Interviewer: An arginine stands out on the target, a RidA family protein from a Chloroflexota bacterium, sharing a helix with small and hydrophobic side chains.

The target's sequence: MTERRRVHSNPAFEAQFAYCRAIRVGNLVHLSGTAAVEPDGSVTPGGVGPQTARCLAIITAALEEQGASVADVVHVRIYITDISQYEATAEHLQAAFGGAPPTSTMVEVSGLVDPEMMVEIEAEAIIDPERDAAD

The starting minibinder: SLAEERRRLAREMAEIIREGARERGLEARFRLYEASDRSLQLIARVDDERTGERYTYVVTFINPSPDSPEIKIYISVDPIPLPR

Predicted complex (target, then binder):
């Protein structure tokens, strides 16, 4: 029997749409597309930069709950509603991934579930048992 | 150095989180991650069995450019249901 470990970060909404924030199977962790939502349900203010930071913070917390870290991320896909603002994501992507860069796709989409959402990020991680066993 | 200043601020933030948790009778657990040459993450987890939630703090300290002494700080706190 293959164990599947799920993490929820927004349980009511996740239950409504039948998904979880992250699922771990063995060393694979897959994270749902994550938009910039504050704990009270509001969209993070301040535009693409702060929203990118918030998306990555939610993803980081879910990875840590699964026994993983941002260093284990191997792929990201970034959905942005205004591609002309792509440079505003850079400092936050560097801050999370600069030491262990994943593969990456960024594309413009016509919209996200809330019109104030400008960025959504999905990620996949593979936990490295060699790194975890060292020290 | 810029890295030393980021760590100093992270230590100050950790003490604020620890004291806030202690005032509620809770313990905070911390992890530091040097995510790049311009960024540091402080991750704190505070379990509250009364609410059934883990409060996970992700605090990111960023020098926006390699020659700027300014540090941007981003703070996120999320409740996650405790396992079980």
């Amino acid at each position: 029997m293959t164990e599947r470990r799920r993490v929820h970060s927004n349980p009511a909404f996740e239950a409504q749409f039948a998904y979880c924030r992250a699922i771990r199977v063995g060393n694979l962790v897959h994270l749902s597309g994550t938009a910039a939502v504050e704990p009270d349900g509001s969209v993070t203010p301040g535009g693409v930069g702060p929203q990118t930071a918030r998306c990555l913070a939610i993803i980081t917390a879910a990875l840590e709950e699964q026994g993983a870290s941002v260093a284990d991320v191997v792929h990201v896909r970034i959905y942005i509603t205004d591609i002309s603002q792509y440079e505003a994501t850079a400092e936050h992507l560097q801050a999370a991934f600069g030491g262990a860069p994943p593969t990456s796709t960024m594309v413009e989409v016509s919209g996200l579930v809330d019109p104030e959402m400008m960025v959504e990020i999905e990620a996949e991680a593979i936990i490295d048992p060699e790194r975890d066993a060292a020290d | 150095s810029l890295a030393e200043e980021r760590r100093r601020l992270a230590r100050e933030m950790a003490e604020i989180i620890r004291e806030g948790a202690r005032e509620r009778g809770l313990e905070a657990r911390f992890r530091l991650y040097e995510a790049s040459d311009r960024s540091l993450q402080l991750i704190a987890r505070v379990d509250d069995e009364r609410t059934g939630e883990r409060y996970t703090y992700v605090v990111t300290f960023i020098n926006p450019s390699p020659d700027s002494p300014e540090i941007k700080i981003y703070i996120s706190v999320d409740p996650i249901p405790l396992p079980r």

How do they meet?

Designer: The binder lays a four-stranded sheet across the target's helices, reaching that arginine, R54, and the glutamates E64, E65 and E91. The binder has an R54 too. All structures and binding outcomes here are computer predictions, not measurements.

Interviewer: Each candidate is compared with the incumbent, the best design so far. Briefly: A35Y+R54H and binding?

Designer: Predicted to impair it. On strand 1, A35 touches the target's A96 and makes a backbone hydrogen bond with G99. Tyrosine gives these up for V70, while the binder's Y33 loses the target's V70 and A71. On strand 3, histidine trades a salt bridge to the target's E65 for a hydrogen bond and packing. Either mutation could be responsible.

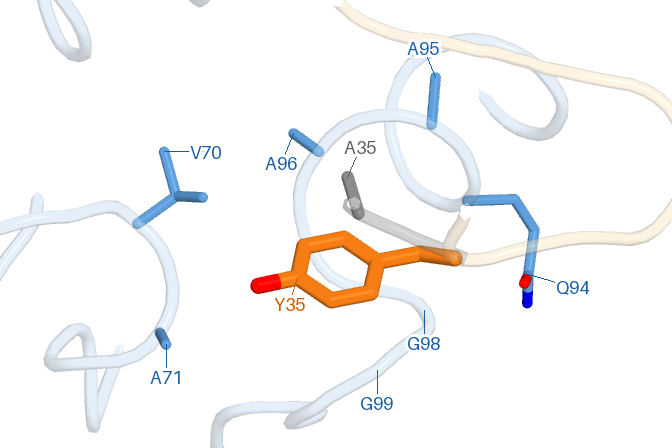
A35Y near the target's V70, A96 and G99, with the old side chain gray, the new one orange and target residues blue. The close-ups each come from a single predicted structure, whose polar contacts are dashed; a bond that most other predictions lack is treated as absent in the text.

Interviewer: Is E53L a neutral change?

Designer: No, it's predicted to be beneficial, and becomes the incumbent. Neither side chain at this strand 3 position keeps contact with the target. The binder's I80 gains contact with the target's E65, but the contacts don't really explain the improvement.

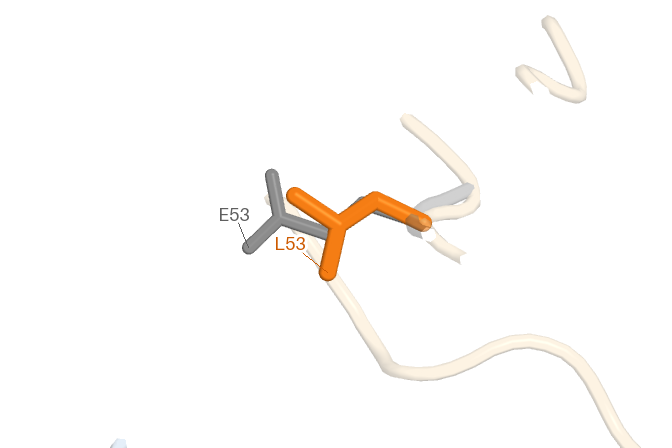
E53L, with no target residue close enough to draw.

Interviewer: With T56R, would the complex be more or less stable?

Designer: Much less stable, the model predicts. On strand 3, threonine rests against the target's A61; with arginine, no reliable binding arrangement emerges. A long, charged side chain probably cannot fit over that alanine.

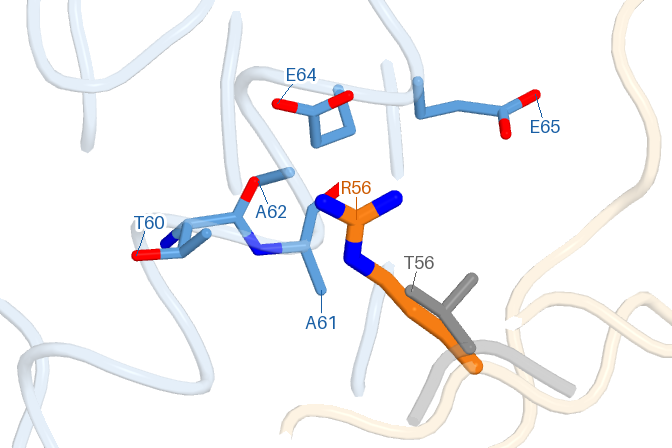
T56R overlaid on the earlier pose, beside the target's T60, A61 and E64.

Interviewer: What does D78E do for binding?

Designer: It improves predicted binding and is carried forward. Strand 4 keeps its salt bridge to the target's R54, and the longer glutamate also reaches I58 and A61. The binder gains hydrogen bonds from Y74 to the target's E91 and from V77's backbone to the target's R54. Its I80 meets the target's V7, though its V58 leaves A61. One extra methylene seems to add packing while preserving the charge pair.

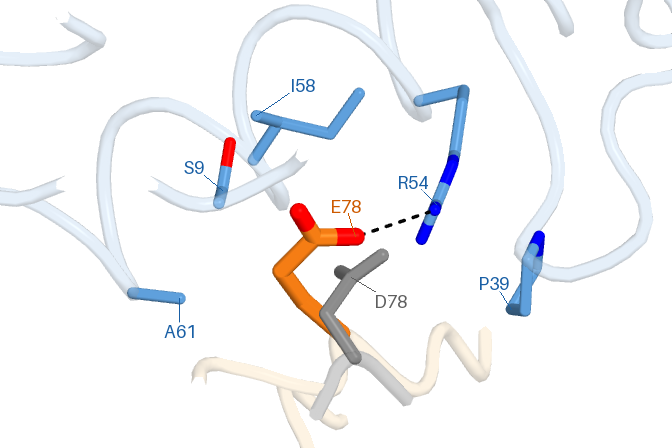
D78E with the target's R54, I58 and A61.

Interviewer: Is Y33E neutral?

Designer: No, it's predicted to be severely detrimental. The tyrosine covers the target's V70 and A71, and with glutamate the model cannot place the binder confidently. Losing that hydrophobic cover is a plausible cause.

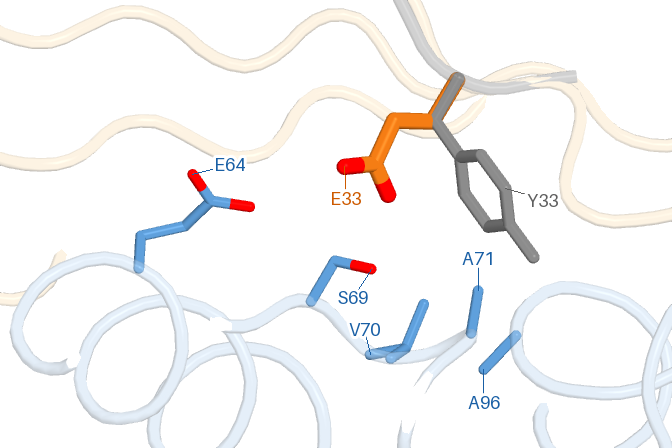
Y33E overlaid on the earlier pose, near the target's S69, V70 and A71.

Interviewer: Would Y33E+Y74F make the complex more or less stable?

Designer: Far less stable in the prediction, again without a dependable pose. On strand 4, Y74 hydrogen-bonds to the target's E91 and leans on H92. Phenylalanine lacks the hydroxyl for that bond, but Y33E already does great harm alone, so Y74F's own effect is unknown.

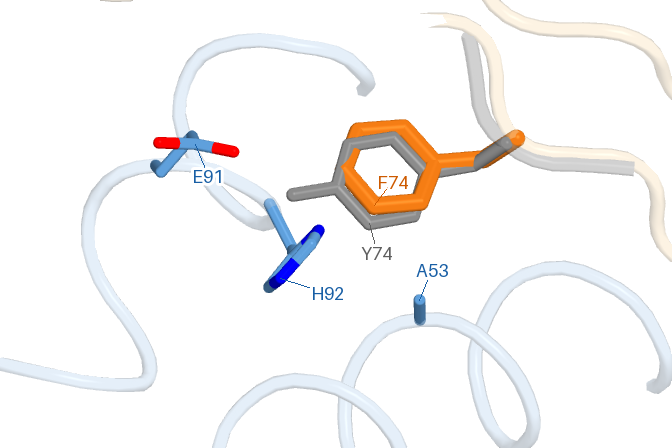
Y74F overlaid on the earlier pose, with the target's A53, E91 and H92.

Interviewer: Briefly, Y33E+Q41L?

Designer: Predicted binding improves, and the pair joins the incumbent. On strand 2, Q41 only grazes the target's T60 and V70, whereas leucine sits against V70. The binder's E33 touches V70 too and hydrogen-bonds to S69, while its R45 adds contact with the target's E64. Since Y33E alone fares so badly, leucine makes the difference, probably by replacing the tyrosine's hydrophobic cover. Q41L alone is untested.

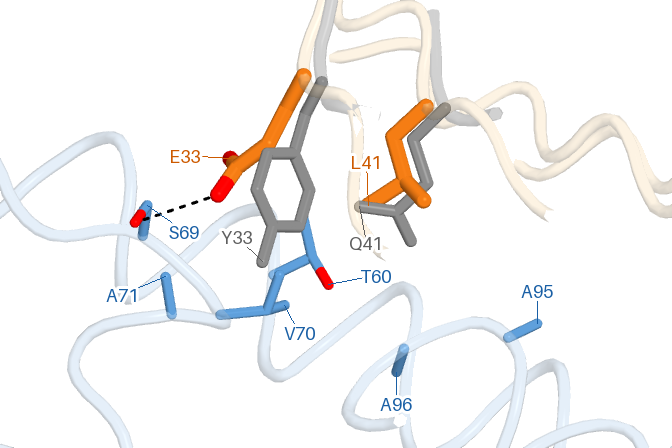
Y33E+Q41L with the target's T60, S69 and V70.

Interviewer: Does V58I leave binding unchanged?

Designer: No, the predicted loss is large. This strand 3 valine nestles against the target's A57 and T60, and isoleucine leaves the binder's placement uncertain. The fit may be too snug for another carbon.

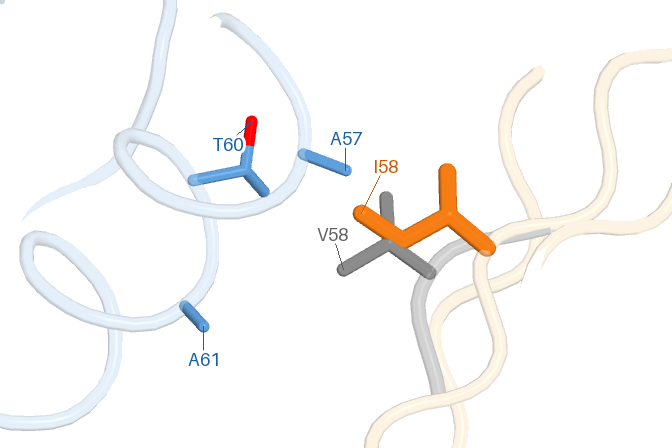
V58I overlaid on the earlier pose, facing the target's A57, T60 and A61.

Interviewer: And stability with E78Y?

Designer: Expected to be much lower, with no trustworthy pose. Glutamate pairs with the target's R54 and lies along I58 and A61. Tyrosine removes the charge and adds a bulky ring, and either could matter.

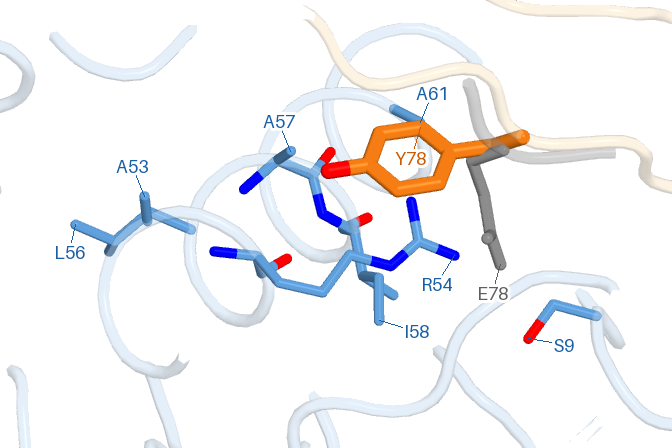
E78Y overlaid on the earlier pose, near the target's R54, I58 and A61.

Interviewer: E33Q and binding?

Designer: Essentially no predicted effect, so the incumbent keeps E33. Glutamine retains contact with the target's V70 but drops the hydrogen bond to S69, and the binder's I80 leaves the target's E65. With leucine at binder position 41, neither that bond nor the charge appears essential.

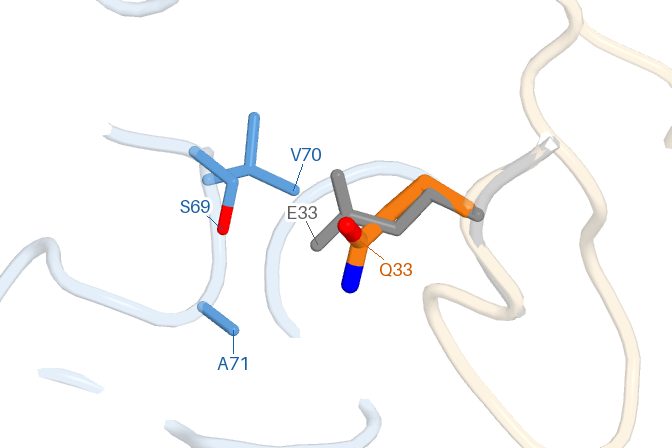
E33Q beside the target's S69, V70 and A71.

Interviewer: Is R45H a neutral change?

Designer: Yes, about neutral as modelled, and the incumbent stays. Histidine on strand 2 still touches the target's E64 but forfeits the salt bridge to E65. The binder's E33 also loses its bond to the target's S69. This bridge looks dispensable, perhaps because the binder's R54 still pairs with E65.

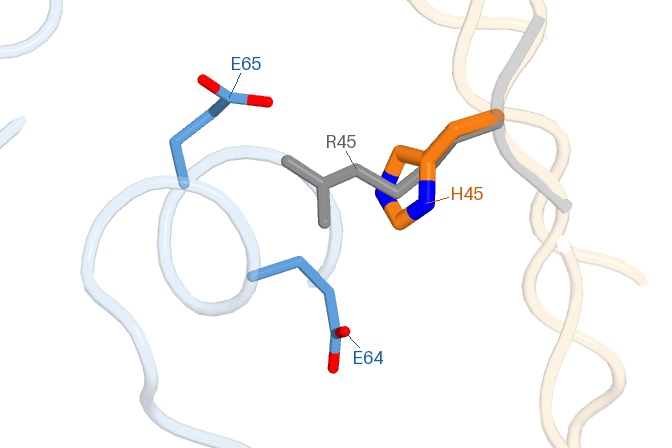
R45H with the target's E64 and E65.

Interviewer: If R54Q went into the binder, would the complex be more or less stable?

Designer: Much less, by prediction. Arginine both lies against the target's E65 and forms a salt bridge with it; glutamine yields no convincing arrangement. A neutral amide apparently cannot replace that charge and reach.

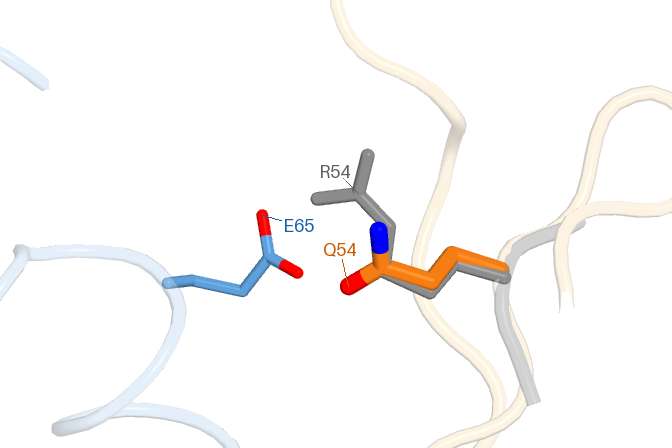
The binder's R54Q overlaid on the earlier pose, beside the target's E65.

Interviewer: How does R54L+I62W affect binding?

Designer: It sharply impairs predicted binding. These strand 3 positions lose their respective target partners, E65 and A95, and the binder shifts. Its I43, R45 and I80 also come away from the target's T60, E64 and E65. Lost charge, tryptophan's bulk or both could be the cause.

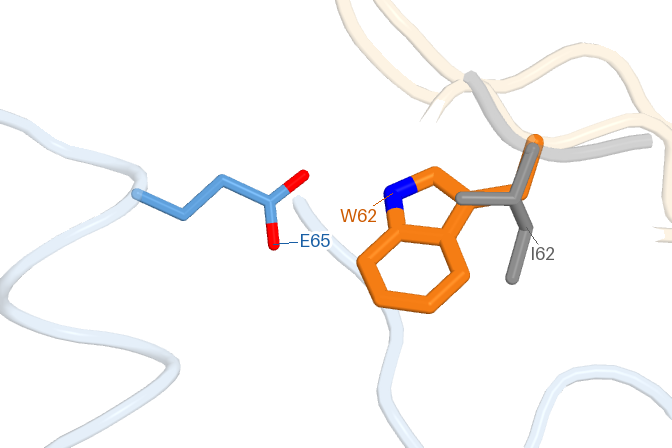
I62W with the old binder overlaid on the new pose, and the target's E65.

Interviewer: Is I43T neutral?

Designer: No, it's computed to be strongly detrimental. Isoleucine on strand 2 lies against the target's T60 and E64, while threonine holds no lasting contact. It is probably too short and polar to fill that space.

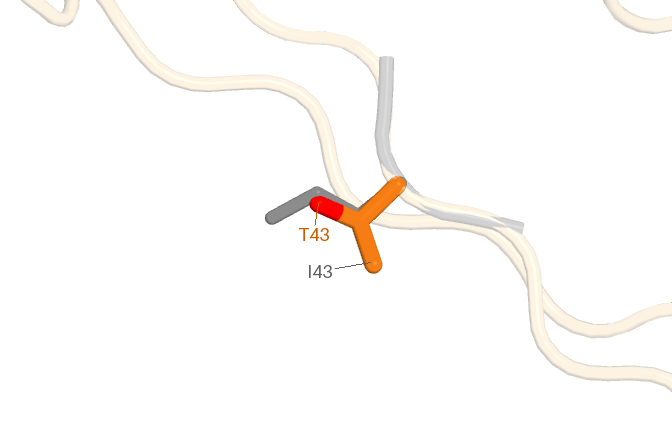
I43T with the old binder overlaid on the new pose, and no target residue close enough to draw.

Interviewer: More or less stable with E78H?

Designer: Far less stable, the model suggests, and the pose becomes uncertain. Histidine cannot reproduce glutamate's salt bridge to the target's R54, and may fit poorly along I58 and A61. Together with the tyrosine result, this points to a need for an acid.

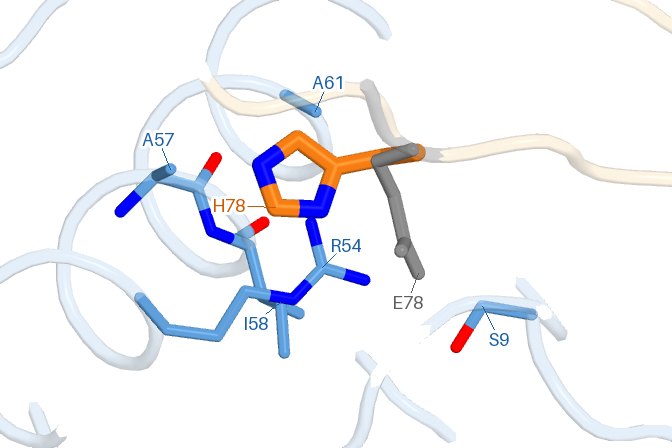
E78H overlaid on the earlier pose, near the target's R54, I58 and A61.

Interviewer: Briefly: R54F in the binder?

Designer: A large predicted impairment. Phenylalanine still touches the target's E65, but without a salt bridge. The binder's R45 and I80 lose their packing with the target's E64 and E65, and its S76 loses a hydrogen bond to the target's R54. Contact alone seems insufficient: every candidate replacing this arginine fares worse.

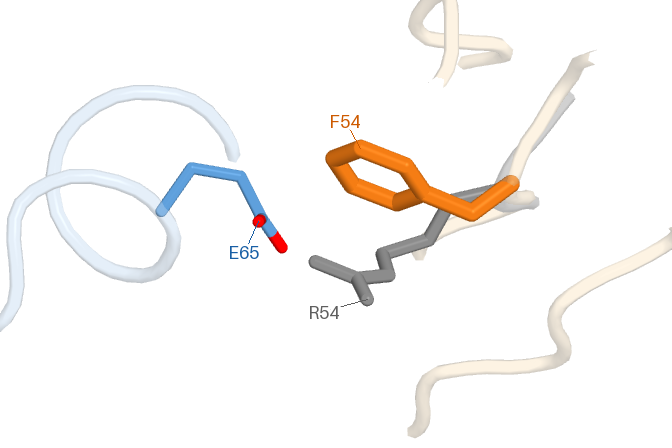
The binder's R54F beside the target's E65.

Interviewer: Which design comes out best overall?

Designer: The one carrying Y33E+Q41L+E53L+D78E. Its predicted binding is far better than the start's, with a confidently modelled interface.

Its sequence: SLAEERRRLAREMAEIIREGARERGLEARFRLEEASDRSLLLIARVDDERTGLRYTYVVTFINPSPDSPEIKIYISVEPIPLPR

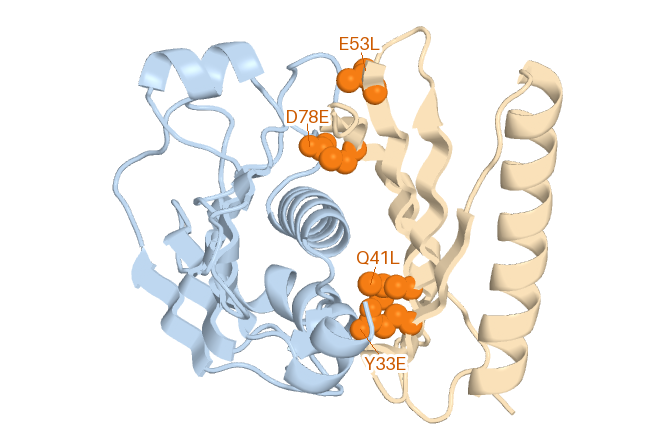
The final complex, with the target pale blue, the binder pale orange and the side chains that differ from the start as orange spheres.

Interviewer: So what does this target want from a binder?

Designer: The predictions favor closely fitted packing plus complementary charges. Binder position 78 needs an acid facing the target's R54, preferably glutamate, and position 54 needs arginine facing the target's E65. The binder's salt bridge from position 45 seems optional.

They favor compact side chains over the target's A57, T60 and A61, namely the binder's T56 and V58, with isoleucine at 43 against the target's T60 and E64. The target's V70 wants hydrophobic cover, from the binder's Y33 or L41; with that leucine, position 33 accepts glutamate or glutamine. Leucine is also preferred at binder position 53, for unclear reasons.

The predictions argue against enlarging binder positions 56 or 58, making 43 small and polar, removing the charge at 54 or 78, and leaving the target's V70 without a hydrophobic partner.